A binder for this site on bacterial hypoxanthine phosphoribosyltransferase faces two kinds of chemistry. A strand edge presents backbone groups that need hydrogen-bond partners, while the helix beside it offers aromatic and aliphatic side chains bordered by charges and a serine-rich loop.

Target sequence: MDGCGGFVNRHTLADYISEESISEKVAELAEKINNDFAGRDLLVVGVLKGSFIFMADLVRKLDKPVVETAFITVSSYKGASTKSSGSVQLVCDIDKPLKDKCVLLVEDIVDTGYTINYLTKMLKVRDPDYVGVCTLLDKPSRRIMDFTPDYIGFSIPDKFVVGYGLDYDGRYRNLADVRVVEFQ

Starting minibinder, 67 residues: WRLELDIDERELYVYNFYTKEESKYEGETIEEVFDKARKDYGEASKMMEFMFFTLYFLYIEEIKKNQ

A model of the two together, with the target as the first chain:
Amino acid sequence: MDGCGGFVNRHTLADYISEESISEKVAELAEKINNDFAGRDLLVVGVLKGSFIFMADLVRKLDKPVVETAFITVSSYKGASTKSSGSVQLVCDIDKPLKDKCVLLVEDIVDTGYTINYLTKMLKVRDPDYVGVCTLLDKPSRRIMDFTPDYIGFSIPDKFVVGYGLDYDGRYRNLADVRVVEFQ
Amino acid sequence: WRLELDIDERELYVYNFYTKEESKYEGETIEEVFDKARKDYGEASKMMEFMFFTLYFLYIEEIKKNQ
């Protein structure tokens, strides 16, 4: 416990979006997606790791399209030491044609739009009927790319948030709600 | 496919899950590293080009966290 006191006490968490509000919003988004894609082949692509809880809750409520799931993993990786080099990774295992399918990318949060813009373009190479984006959180104030998600849970100001899959340094993904990180 | 950028070493690893082949690119800047990878795969692989751009912007976001 001793040698880590400064890092342990550098931030606090403030309540922001409750578990109940998230659950209600996920149901609302699912209903809209069900209506928009009724009877269609819908490939729901989760952008891991942050979207994993939102993706799971969302897809379990999709009952009108013919749903398949896939994942694209984007992550940061650190070595055994906190002073070692960092890395970023992209893992994609979507290798089949997407002709006649609608594709929906699922994100935890969209801010600048860079990552989601290029993931959208990558998927379009496979010739799907439609590619859209569903995000739990949107930070339009951080937006750089000319892009608006097709399904938005909550539009939030430029706050650093954790919970419901969102992390800070690998922590807090397991919280049932979304909280603001307050740095000290 | 798995793409991994080691930021400190300026090394990009490209791994194909199906062929088990690996490629490594390195340079004096991160931009040079990506330029080498894109040239090696050429425009004939648009999917790889977009994957490289995606990884590059992940790197940009990662270094902003450290500033």
């Amino acid at each position: 416990m001793d040698g880590c006191g400064g890092f342990v006490n550098r931030h606090t968490l403030a309540d922001y979006i409750s578990e109940e509000s998230i659950s209600e919003k996920v149901a609302e988004l699912a209903e809209k997606i069900n209506n928009d894609f009724a009877g269609r082949d819908l490939l729901v692509v989760g952008v891991l790791k942050g979207s994993f809880i939102f993706m799971a809750d969302l897809v379990r409520k999709l009952d009108k399209p013919v749903v398949e799931t896939a994942f694209i993993t984007v992550s940061s990786y650190k070595g055994a030491s906190t002073k070692s080099s960092g890395s970023v990774q992209l893992v994609c295992d979507i290798d089949k044609p997407l002709k006649d399918k609608c594709v929906l990318l699922v994100e935890d949060i969209v801010d600048t739009g860079y990552t989601i813009n290029y993931l959208t373009k990558m998927l379009k190479v496979r010739d799907p009927d439609y590619v859209g984006v569903c995000t739990l959180l949107d930070k339009p104030s951080r937006r750089i790319m000319d892009f608006t998600p097709d399904y938005i849970g909550f539009s939030i100001p430029d706050k650093f948030v954790v919970g419901y899959g969102l992390d800070y340094d690998g922590r807090y993904r397991n919280l049932a709600d979304v909280r603001v990180v307050e740095f000290q | 496919w798995r793409l991994e950028l080691d930021i400190d070493e300026r090394e990009l690893y490209v791994y194909n899950f199906y062929t088990k082949e690996e490629s490594k690119y390195e340079g004096e800047t991160i931009e040079e590293v990506f330029d080498k990878a894109r040239k090696d795969y050429g425009e004939a692989s648009k999917m790889m080009e977009f994957m490289f751009f995606t990884l590059y912007f992940l790197y940009i976001e990662e270094i902003k966290k450290n500033q």

The binder's first strand pairs with the target's strand edge, and its second helix lies across the adjacent surface. Below, residues numbered 74 or higher belong to the target, and the rest to the binder. All structures are predicted, and every outcome is calculated from their interfaces rather than measured. Each round mutates the incumbent, the best design so far.

## Round 1: L5E

Strand residue L5 shares a backbone hydrogen bond with target V88 and rests against it. With glutamate here, the modelled interaction gets far weaker, and the variant has no reliable placement on the target. Burying a charge against valine is the likely cost. The starting design stays.

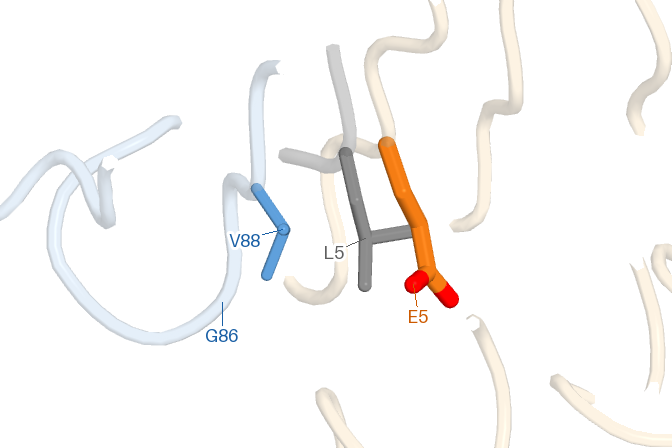
L5E beside target G86 and V88, with the old side chain gray, the new one orange and target residues blue. In every panel, a dashed line is a polar contact in that particular model; a bond that most other predictions lack is treated as absent in the text.

## Round 2: L3Q/D8T

L3 pairs with the backbone of target L90, while loop residue D8 hydrogen-bonds to the backbone of S85. The double mutation ranks far worse and is dropped. No dependable bound arrangement emerges, so contacts cannot show whether the more polar strand or the altered loop is responsible.

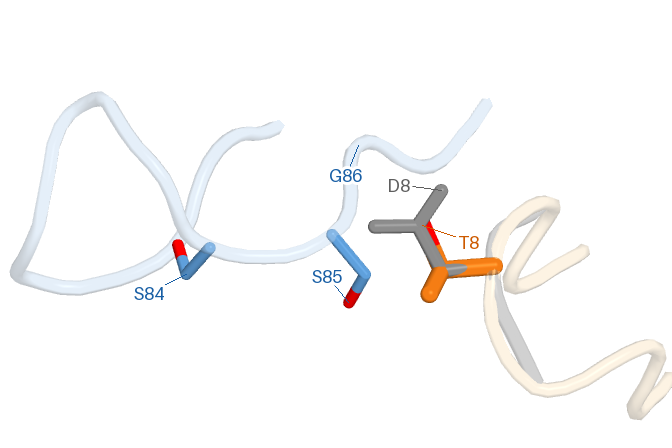
D8T near target S84, S85 and G86, with the variant laid onto the earlier design's pose.

## Round 3: Y18R

Loop residue Y18 touches target D95 and hydrogen-bonds to it. Arginine is predicted to be tolerated, leaving the incumbent in place. Despite its complementary charge, R18 only grazes D95, while D8 gains a hydrogen bond to S84. The tyrosine's bond therefore seems dispensable.

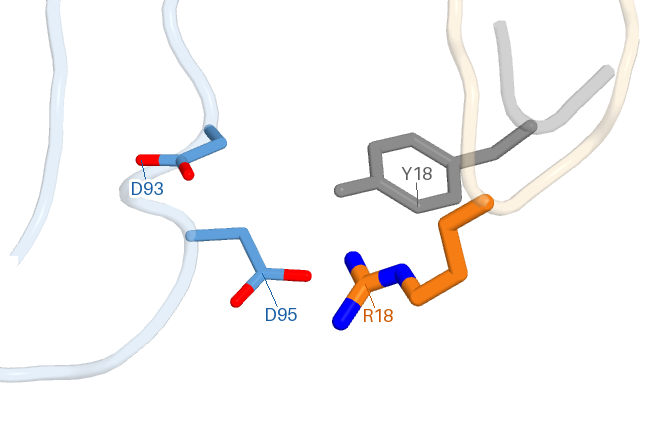
Y18R near target D93 and D95.

## Round 4: K46V/M47L

On the binder's helix, K46 just reaches target V125, and M47 lies against R126. This pair underperforms in silico and is discarded.

V46 contacts R126 and makes a backbone hydrogen bond to it, while L47 meets I94. Neighbours shift too: F50 trades K121 and V125 for L119, and M51 trades M122 for C92. The helix may sit less favorably, though neither mutation can be singled out.

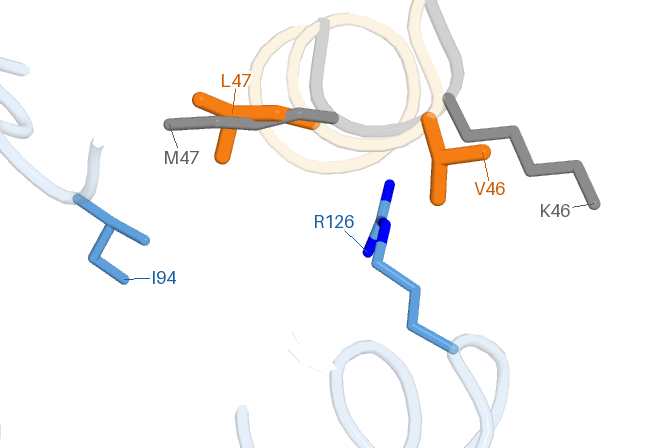
K46V/M47L with target I94 and R126, the old binder laid onto the new pose.

## Round 5: Y18K/L55F

Y18 bonds to target D95, and helix residue L55 covers V88 and Q89. The modelled interface deteriorates, so neither mutation is kept.

K18 scarcely meets D95. F55 extends to L90, but contacts disappear between L5 and V88, I7 and S87, and T54 and L90. The ring may displace its neighbours in this setting, although the lysine could also contribute.

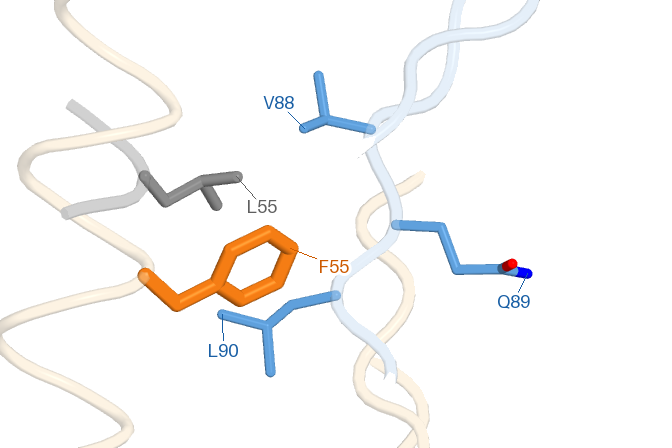
L55F against target V88, Q89 and L90.

## Round 6: F57W/E61Q

Helix residue F57 sits against target Y114 and Y118, while E61 lies near the like-charged D111. The variant ranks level with the incumbent and is not adopted. W57 keeps both tyrosines, Q61 has no lasting partner, and E62 gains a salt bridge to K78. The contacts do not explain why these apparently better electrostatics bring no gain.

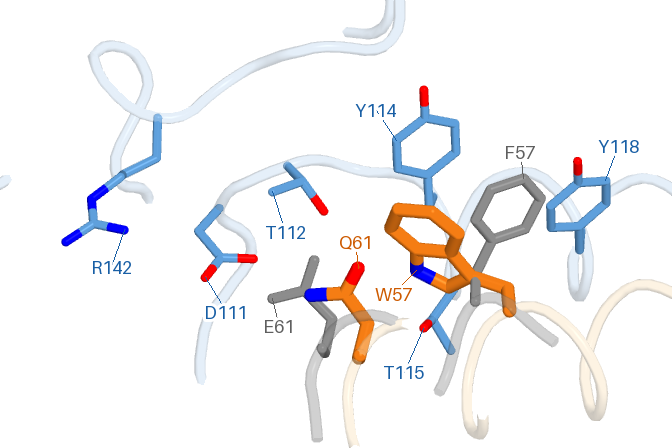
F57W/E61Q with nearby target residues, including D111, Y114 and Y118.

## Round 7: T54L

From the helix, T54 contacts target L90 and L119. Leucine leaves the modelled interaction about as strong as before, so threonine stays. L54 additionally reaches T115 and Y118, suggesting that there is room for a larger side chain but little reward for filling it.

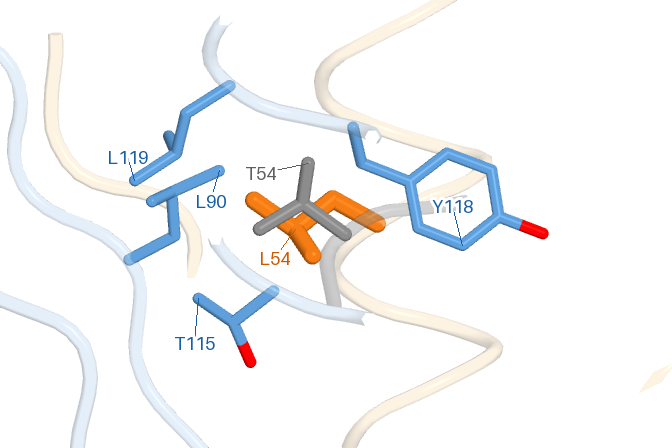
T54L among target L90, T115, Y118 and L119.

## Round 8: F50Y

Helix residue F50 leans on target K121, M122 and V125. Tyrosine outperforms it in silico, and F50Y enters the incumbent. The ring keeps those partners, so the contacts offer no clear explanation. Plausibly, a hydroxyl suits the boundary between hydrophobic surface and solvent near K121.

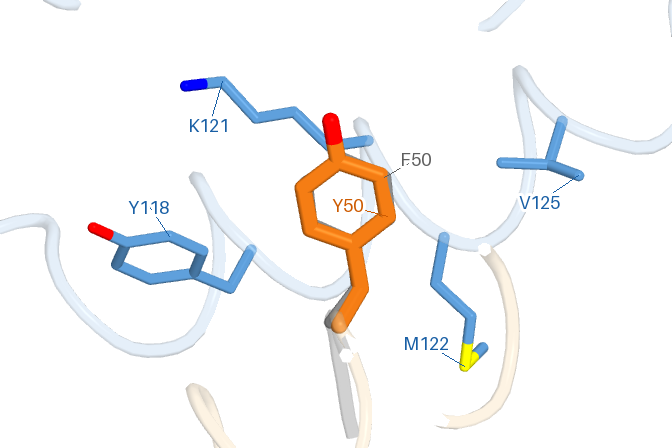
F50Y beside target Y118, K121, M122 and V125.

## Round 9: W1Y

W1 begins the binder's strand with a backbone hydrogen bond to target C92. The ranking hardly moves with tyrosine, and the incumbent stands. Y1 makes the same bond, as expected if this position works mainly through its backbone.

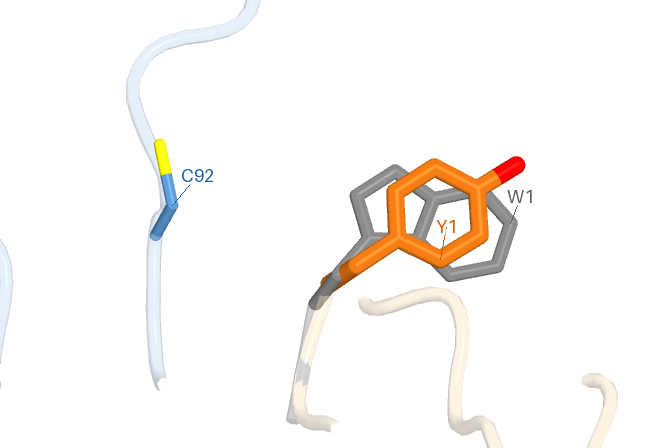
W1Y next to target C92.

## Round 10: M47L/L58I

In the incumbent's helix, M47 now only brushes target M122, V125 and R126, while L58 contacts V74 and V88. Together the mutations are predicted to be tolerated, but they are not retained. L47 settles on M122, I58 keeps the leucine's partners, and F17 loses contact with D93. These conservative swaps seem to offer roughly equivalent packing.

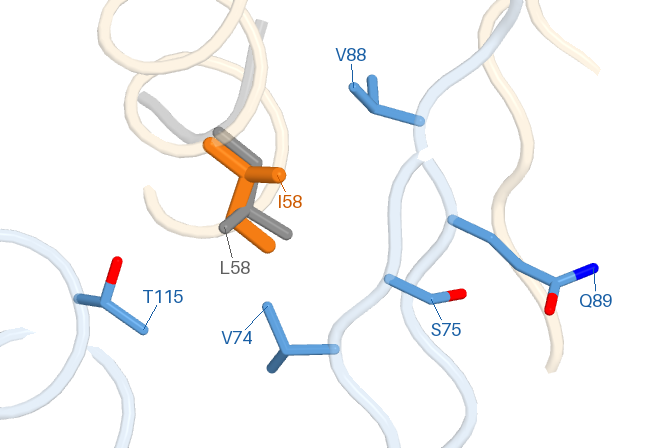
L58I among target residues including V74 and V88.

## Round 11: E4L/Y59I

Strand residue E4 lightly touches target S87, V88 and Q89, and helix residue Y59 skims V88. The modelled interface deteriorates sharply, and the variant is set aside.

L4 now contacts Q89 and I59 contacts V88, but L5 loses its packing with V88, D8 with S85, and T54 with L119. The new contacts may come at the expense of more useful ones, with either mutation a possible cause.

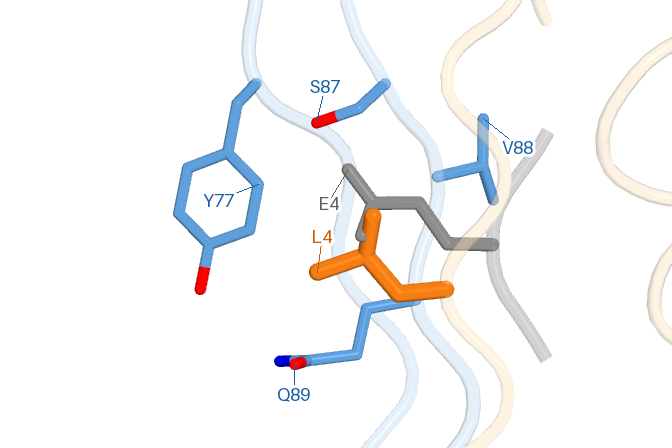
E4L near target Y77, S87, V88 and Q89.

## Round 12: N66E

Near the helix's end, N66 hydrogen-bonds to target K78. Glutamate performs about equally in silico and is not carried forward. E66 rests against S85 instead of pairing with the lysine. Exposed polar contacts compete with water, which may explain the indifference.

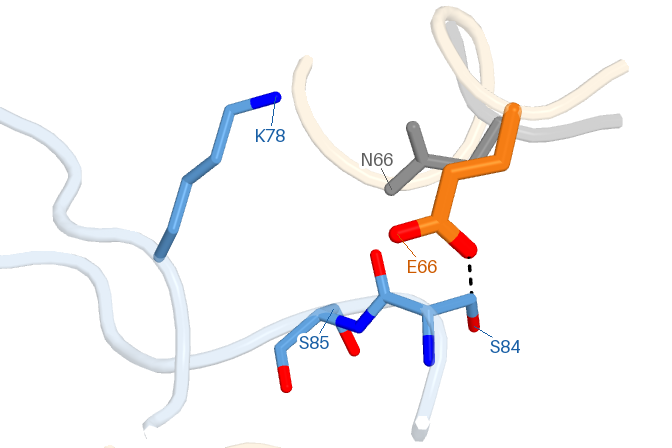
N66E with target K78, S84 and S85.

## Round 13: D8L

D8 nestles against target S84 and S85, hydrogen-bonding to the latter's backbone and side chain. Predicted binding is essentially unchanged with leucine, so aspartate remains. L8 still touches S85 without those bonds, and I7 loses its S85 contact. The bonds may only just repay the cost of desolvating aspartate.

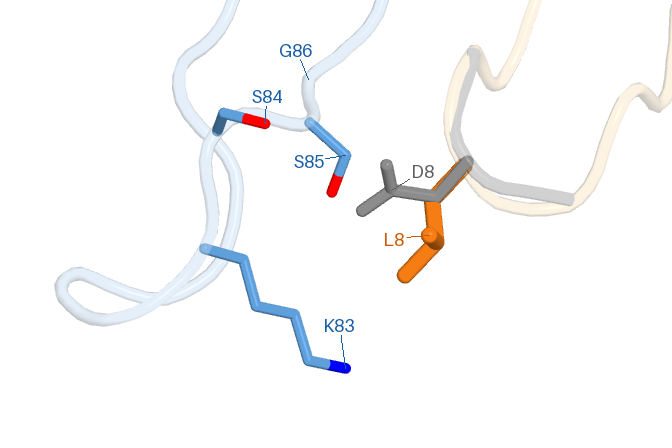
D8L alongside target K83, S84, S85 and G86.

## Round 14: M47F/L58I

M47 has only glancing contact with target M122, V125 and R126, while L58 sits on V74 and V88. This combination ranks better and becomes the incumbent.

F47 lies against M122 and R126, and I58 keeps both valines. Round 10 differs only in having leucine at 47, so phenylalanine makes the difference when I58 is present. Its broad ring probably covers the methionine and arginine side chains more effectively.

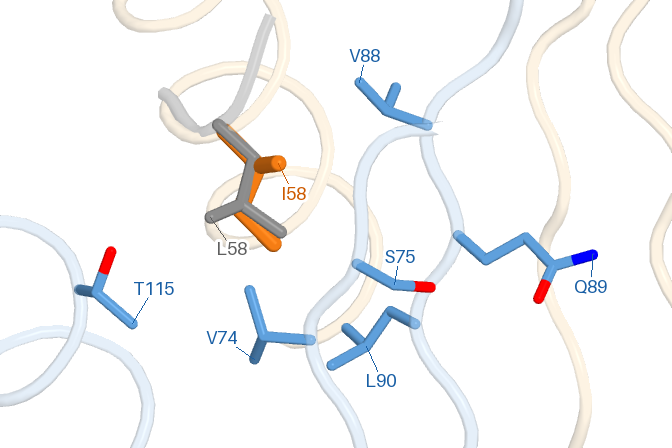
L58I with target residues including V74, V88 and L90.

## Round 15: R2E/S45N

Strand residue R2 contacts target V91, whereas loop residue S45 has no consistent target partner. The modelled interface neither improves nor deteriorates, and the incumbent holds. E2 keeps V91 and adds a hydrogen bond to Q89, while N45 remains unengaged. The sign of the charge at position 2 appears to matter little.

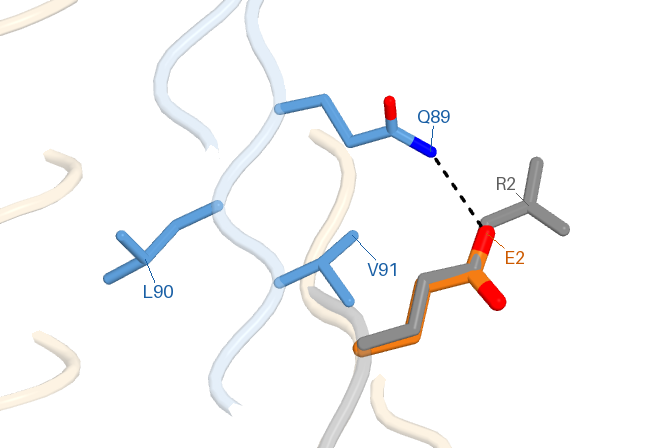
R2E near target Q89, L90 and V91.

## Round 16: E4T/L55F

E4 makes marginal contact with target S87, V88 and Q89, and L55 now spans V88, Q89 and L90. The pair is predicted to be advantageous, and both mutations are kept.

T4 hydrogen-bonds to Q89, and F55 retains the leucine's partners. L3 gains packing with L90 as M51 and T54 lose it, I7 leaves S87, and N66 bonds to K78. Threonine's preference for strands may help, but neither mutation is tested alone. L55F also appears in the poorer variant of round 5, so its partner mutation or the background probably matters.

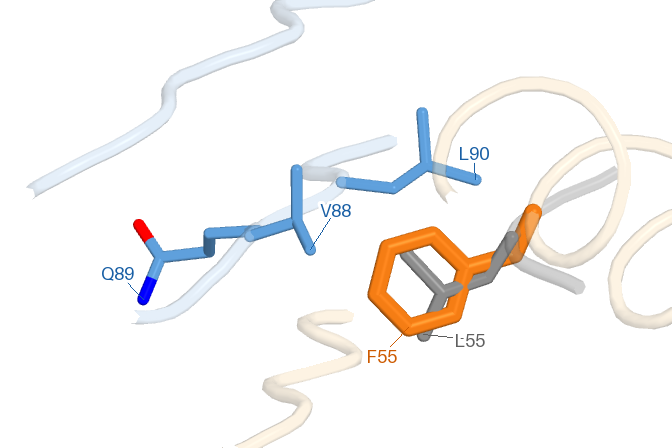
L55F beside target V88, Q89 and L90.

## The resulting design

The best design carries E4T/M47F/F50Y/L55F/L58I. It far outperforms the start in silico, and its interface is predicted with confidence.

Final sequence: WRLTLDIDERELYVYNFYTKEESKYEGETIEEVFDKARKDYGEASKFMEYMFFTFYFIYIEEIKKNQ

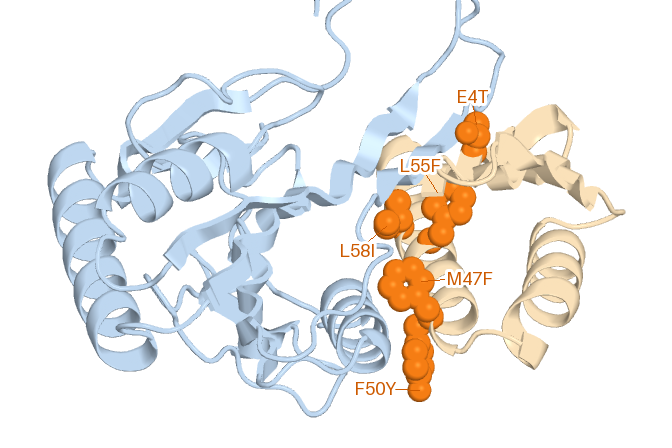
The whole final complex, with the target pale blue, the binder pale orange and side chains that differ from the start as orange spheres.

The predictions favor a binder whose backbone at positions 1, 3, 5 and 7 pairs with target C92, L90, V88 and G86. Leucines at 3 and 5 add hydrophobic cover, with threonine between them bonding to Q89.

Along the binder's helix, they favor phenylalanine at 47 against M122 and R126, and tyrosine at 50 beside K121 and V125. F53 and F57 meet the target's tyrosines, while M51, F55 and I58 supply further nonpolar packing. Positions 1, 2, 8, 18, 54 and 66 each accept a different side chain without clear benefit.

The models argue against a negative charge at position 5 and against the combinations L3Q/D8T, K46V/M47L, Y18K/L55F and E4L/Y59I. Complementary charges at the rim earn no predicted gain here. The favored approach preserves the strand pairing and its hydrophobic cover while fitting aromatic rings against the target's helix.